The target was a DUF2288 domain-containing protein from Kangiellaceae. Its binding site combined hydrophobic side chains from helices, strands and a loop with several charged residues.

Target sequence: MNKDKDSQQNDLEQKTDSFTQLTPREELVAKLNGETAIVAWKEIERFFAKGNLLLIDQDVDLINCAADLSLDNAEEIKPLIDSEKIQRMPMEFVKENCKPETEFWTVVVAPYILSQLKK

Starting nanobody (VHH): EVQLVESGGGLVQAGGSLRLSCAASGFTFRLSQMYWYRQAPGKQRVVVASILGTFLAEYSNSVKGRFTISRDNAKNTVYLQMNSLKPEDTAVYYCAREDFGSDSGELHWGQGTQVTVSS

The two are predicted to dock like this:
Amino acid sequence: MNKDKDSQQNDLEQKTDSFTQLTPREELVAKLNGETAIVAWKEIERFFAKGNLLLIDQDVDLINCAADLSLDNAEEIKPLIDSEKIQRMPMEFVKENCKPETEFWTVVVAPYILSQLKK
Amino acid sequence: EVQLVESGGGLVQAGGSLRLSCAASGFTFRLSQMYWYRQAPGKQRVVVASILGTFLAEYSNSVKGRFTISRDNAKNTVYLQMNSLKPEDTAVYYCAREDFGSDSGELHWGQGTQVTVSS
Repeated sequence: MNKDKDSQQNDLEQKTDSFTQLTPREELVAKLNGETAIVAWKEIERFFAKGNLLLIDQDVDLINCAADLSLDNAEEIKPLIDSEKIQRMPMEFVKENCKPETEFWTVVVAPYILSQLKK
Repeated sequence: EVQLVESGGGLVQAGGSLRLSCAASGFTFRLSQMYWYRQAPGKQRVVVASILGTFLAEYSNSVKGRFTISRDNAKNTVYLQMNSLKPEDTAVYYCAREDFGSDSGELHWGQGTQVTVSS
């Protein structure tokens, strides 16, 4: 193994030259992307009732948002909350947009359940 | 085992401030939705404030603008900052926890701390 192998030879977490290694954030993004699913409203409606369901604006990158929430990255998250691009699912949105079969991109980042309306 | 221990209650004059603390022990603190409830003499226990994760706080109308809930996940502690206190805020204040994913809605309660606001 040439230079690429060298970045992993002693301790994967301690290598500074790890072009073949994912950073902790990149590993989290990959994990969250794999856990994201299309789910019908009828299957997530109970989380709306419990107050755990978040509406993520369609202009927001859902997976990067999920990673930032998981990491408590206030610098990235607080502006999105302040602009209502991340919010508890509003009753008005539910009344206007949600039928039982309405589909959402959904990912769980405990204690949050993130949902983004699928077009 | 989960334990919740409230502190910071006491006697205060109307217009004054108090800060309540709730020390929690448990593996899942950051995953729990945390609440402050209060019970005035002869009344039902009612919710005052809640916080979901780090960023999403909600308040009853009677305390909105005067009370602030917050949490410090590193210290496993939730706080209630109470400003502009009124005699009607006199109650036993309880910290409560609801675990992520629980369909039962079961709350785990602290022992309570007395707040008395004199006119």

Numbering is sequential along each chain and follows no antibody scheme. The structures and binding effects described here may be plausible, but all were computed, not measured.

At the start, the binder's CDR2 made most of the contacts, while CDR1 touched target A110 and CDR3 reached target R46, K50 and the region around P111. Each mutant was built from and compared with the reference, meaning the best design up to that point.

## Mutant 1: F55P

F55P, in CDR2, was predicted to destabilize the complex. The phenylalanine had rested against target L69, D72, A74, I77 and I81, a largely helical, hydrophobic patch. The mutant could not be placed reliably, perhaps because proline both removed the aromatic ring and constrained the backbone.

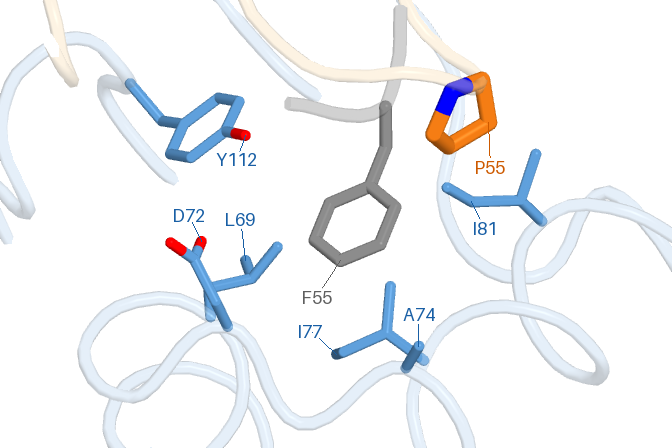
F55P overlaid on the earlier pose, with the old side chain gray, the new one orange and target residues, including L69, I77 and I81, blue. In every panel, a dashed line is a polar contact in that particular model; the discussion ignores those that don't recur across predictions.

## Mutant 2: L56K

Predicted binding was weaker with L56K. This CDR2 leucine had contacted target L54 and Y112 and made a backbone hydrogen bond to target R88. Lysine gave no dependable binding geometry, plausibly because burying a charge among nonpolar groups is costly.

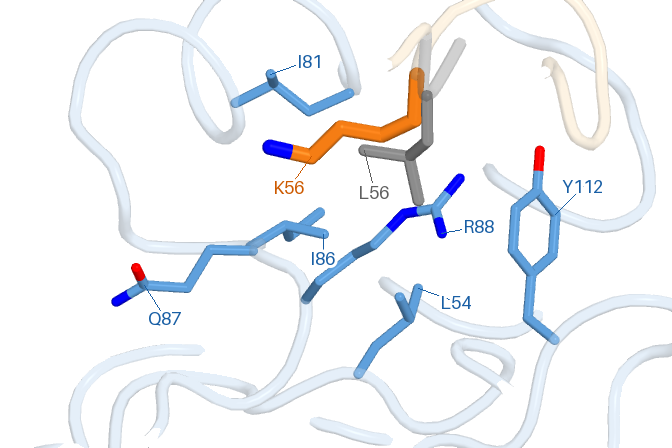
L56K overlaid on the earlier pose, near target L54, R88 and Y112.

## Mutant 3: F55A

F55A underperformed in silico, and its position on the target was uncertain. Alanine lacks proline's backbone constraint, so the result suggested that the ring's coverage of target L69, I77 and I81 mattered in itself.

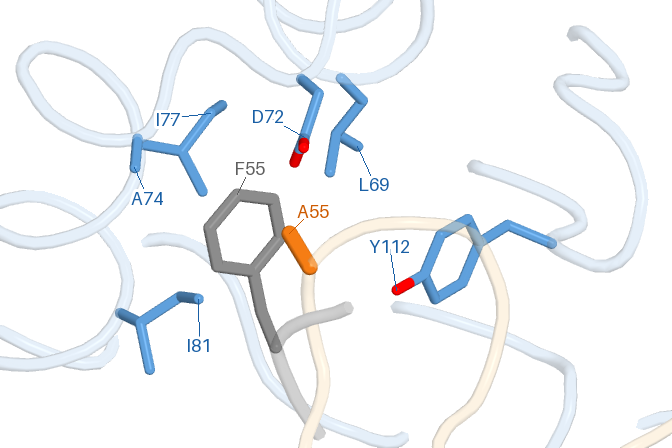
F55A beside target L69, I77 and I81.

## Mutant 4: E58K

The CDR2 charge reversal E58K was predicted to be damaging. Glutamate had formed a salt bridge with target R88. No reliable complex emerged with lysine, which would presumably repel that arginine.

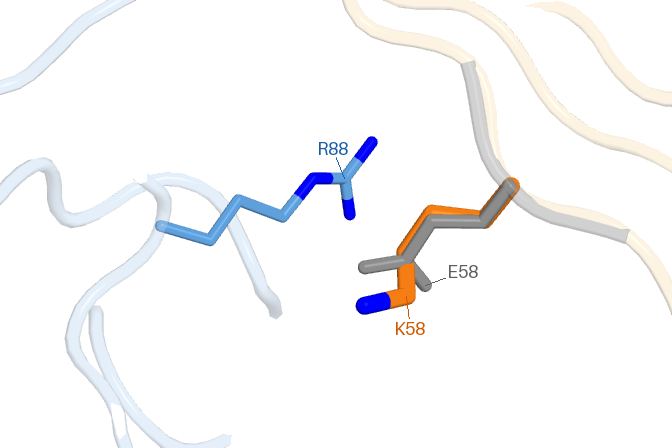
E58K overlaid on the earlier pose, beside target R88.

## Mutant 5: L56F

L56F was predicted to stabilize the complex and became the reference. Phenylalanine kept the leucine's contacts and also reached target L69, I81 and I86. The larger ring probably filled this hydrophobic area more fully, outweighing the loss of the salt bridge between binder D103 and target R46.

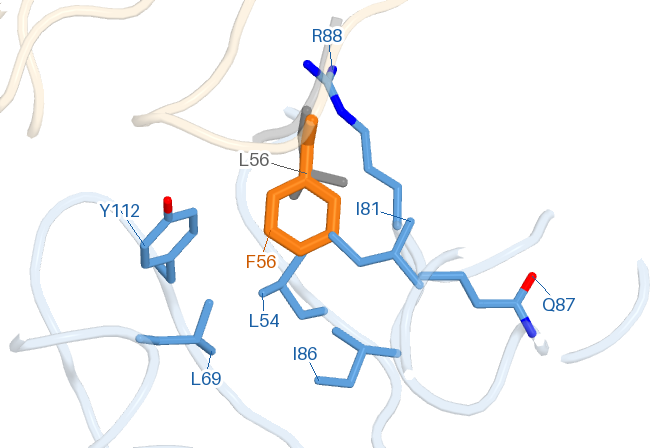
L56F among target L54, L69, I81, I86 and Y112.

## Mutant 6: F55L

Predicted binding was sharply reduced by F55L. With leucine replacing the ring that had spanned the patch around target I77, no trustworthy arrangement was found. Together with proline and alanine, this implied a need for phenylalanine's size or flat shape, beyond hydrophobicity alone.

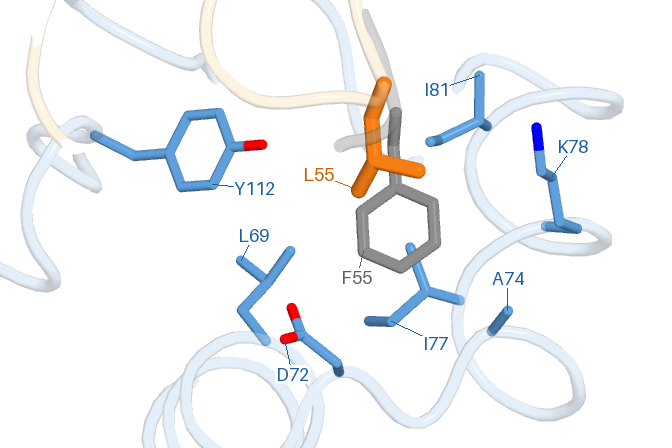
F55L facing target L69, A74, I77 and I81.

## Mutant 7: L52E

L52E, in CDR2, was predicted to be highly damaging. Leucine had nestled against target N52, R88, P111 and Y112, whereas the mutant had no well-defined placement. Despite the nearby arginine, stripping water from a carboxylate here was probably too costly.

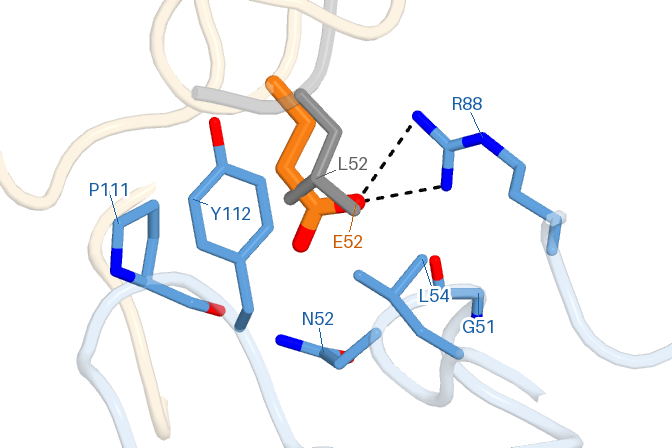
L52E among target N52, R88, P111 and Y112.

## Mutant 8: G53Y

G53Y underperformed severely in silico. This CDR2 glycine had only grazed target P111 and Y112, and the mutant could not be positioned with any certainty. Lost contacts explained little, but tyrosine may have lacked room, or the loop may have needed glycine's flexibility.

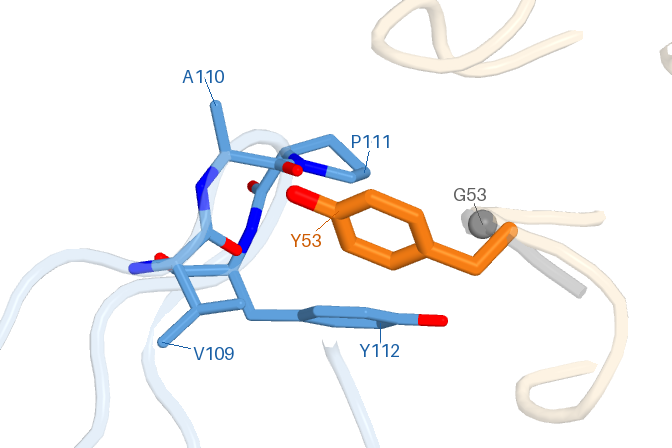
G53Y overlaid on the earlier pose, near target P111 and Y112.

## Mutant 9: F100L

F100L, in CDR3, was predicted to be tolerated but was not carried forward. Phenylalanine had lain against target A110, P111 and I113, while leucine met target N52 and made a backbone hydrogen bond to K50. Binder Q33 also lost a hydrogen bond to target R88. Gains and losses apparently balanced.

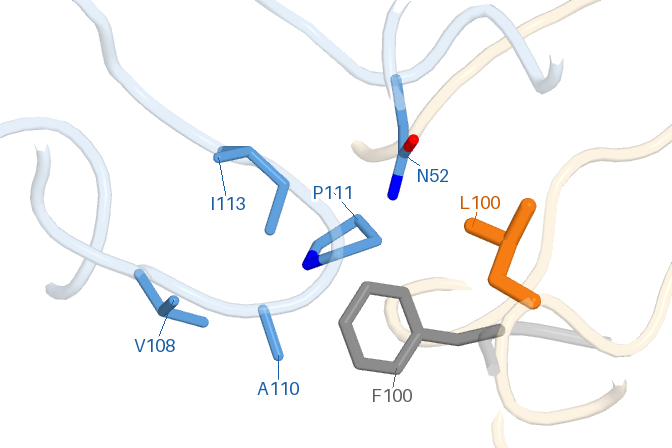
F100L with target N52, A110, P111 and I113.

## Mutant 10: L31D

Predicted binding was much stronger with L31D, which joined L56F in the reference. Both side chains at this CDR1 position touched target A110, so the local contact did not explain the gain. However, neighbouring binder R30 acquired a salt bridge with target D72 and a hydrogen bond to the backbone of target S70, while binder Q33 lost its bond to R88. Aspartate may have acted indirectly, by favoring a loop conformation that presented R30.

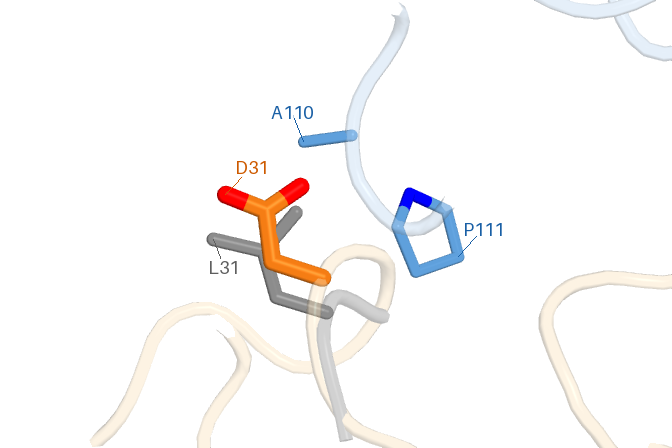
L31D beside target A110 and P111.

## Mutant 11: T54H

T54H, in CDR2, left predicted binding essentially unchanged and was not kept. Like threonine, histidine hydrogen-bonded to target D72 and made a backbone hydrogen bond to target Y112. Added packing against D72 and the return of binder Q33's bond to target R88 brought no clear benefit.

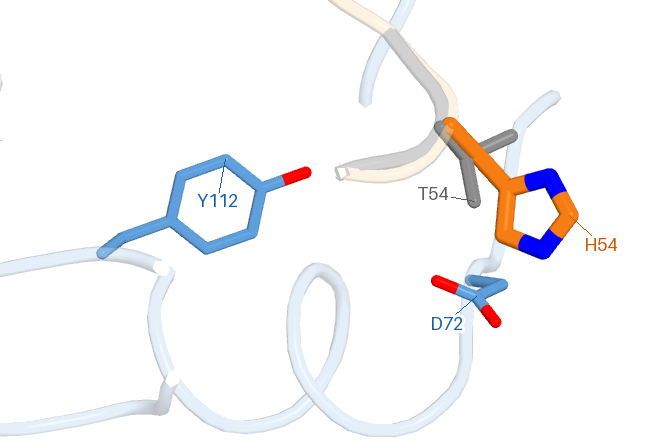
T54H with target D72 and Y112.

## Mutant 12: T54L

T54L outperformed the reference in silico and was retained. Leucine gave up both of threonine's hydrogen bonds and simply leaned on target D72, while binder Q33 regained its bond to target R88. Histidine had also restored that bond, so it was unlikely to be the whole explanation. Possibly the polar side chains barely repaid the cost of leaving water.

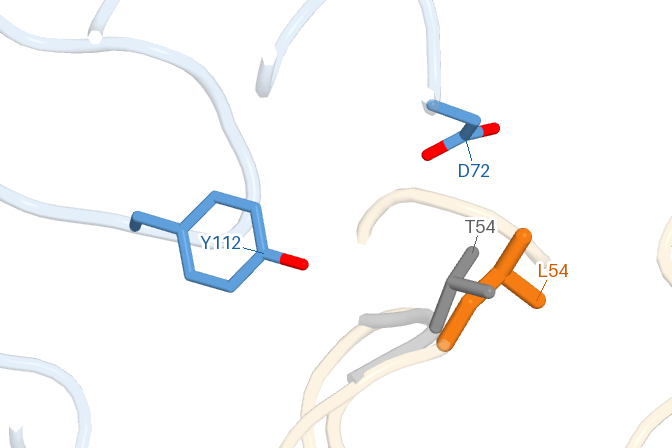
T54L with target D72 and Y112.

## Mutant 13: L54D+F55S

L54D+F55S was predicted to destabilize the complex greatly. Binder position 54 exchanged its contact with target D72 for a marginal one with Y112, and serine only brushed target I81 where phenylalanine had covered the helical patch. Binder R30 also lost its bond to target S70. Loss of the ring fitted earlier results, and aspartate may have repelled D72, but the two effects were not separated.

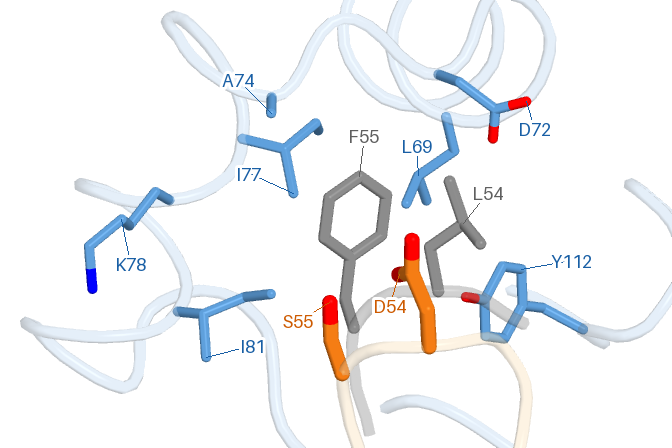
L54D+F55S near target D72, I77, I81 and Y112.

## Mutant 14: L52K

With L52K, predicted binding was far weaker. Lysine kept contact with target N52, added G51 and made a backbone hydrogen bond to Y112, but lost leucine's packing against R88, P111 and Y112. Hydrogen bonds from binder Q33 and F56 to target R88, and from binder F100 to target K50, disappeared. New ones from binder L54 to target Y112 and binder N73 to target D72 evidently did not compensate. Since both charges fared badly, position 52 appeared to need a nonpolar side chain.

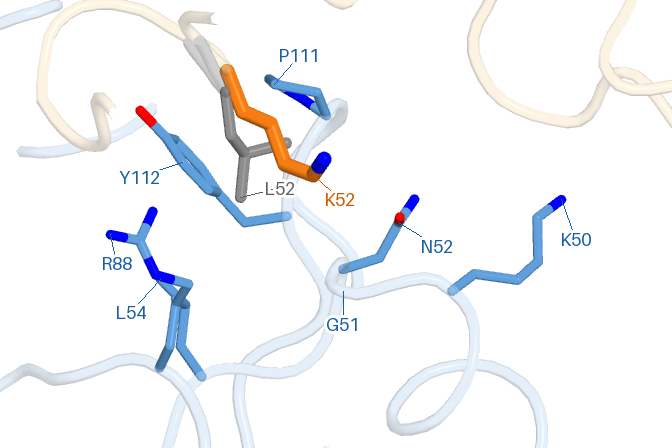
L52K among target G51, N52, R88, P111 and Y112.

## Mutant 15: F56D

F56D greatly reduced predicted binding. The ring had contacted target L54, I81, I86, Q87, R88 and Y112, and aspartate yielded no credible bound structure. As with lysine, a charge seemed ill suited to this largely hydrophobic surface.

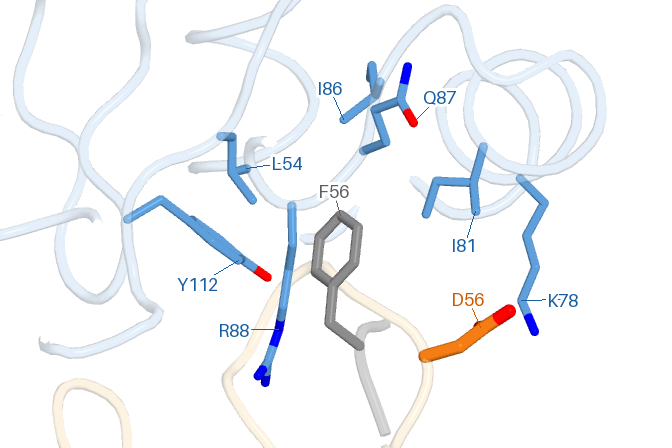
F56D overlaid on the earlier pose, near target L54, I81, I86 and Y112.

## Mutant 16: S32D+G101Y

S32D+G101Y was predicted to be advantageous, and both substitutions were kept. Neither original residue had touched the target consistently. Afterwards, D32 in CDR1 lay just within reach of target P111, and Y101 in CDR3 skimmed target A110. These faint contacts did not account for the gain, and neither substitution could be credited alone.

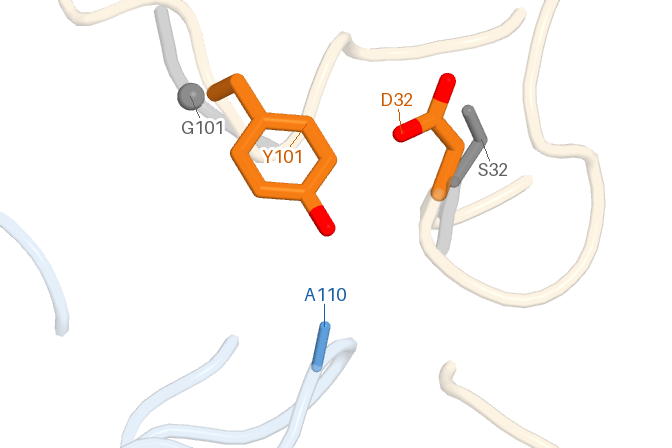
S32D+G101Y with target A110.

## What the target wanted

The best design carried L31D+S32D+T54L+L56F+G101Y. Its modelled interface was well defined, and its predicted binding was much improved over the start.

Final sequence: EVQLVESGGGLVQAGGSLRLSCAASGFTFRDDQMYWYRQAPGKQRVVVASILGLFFAEYSNSVKGRFTISRDNAKNTVYLQMNSLKPEDTAVYYCAREDFYSDSGELHWGQGTQVTVSS

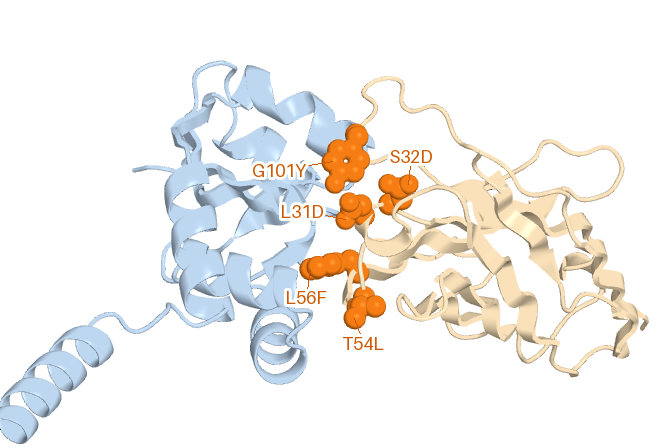
The final complex, with the target pale blue, the binder pale orange and side chains that differ from the start as orange spheres.

The predictions favored a hydrophobic CDR2 core: leucine at 52 against target P111 and Y112, phenylalanine at 55 on the helical patch, and phenylalanine at 56 against target L54, I81 and I86. They also preferred leucine at binder position 54 and aspartate at 31, along with the D32 and Y101 pair, while position 100 accepted phenylalanine or leucine.

Around that core, the final model paired binder R30, E58 and D103 with the opposite charges of target D72, R88 and R46, although only E58 was tested directly. The predictions argued against a charge at 52 or 56, a smaller side chain at 55, a bulky replacement for G53 and a positive charge at 58.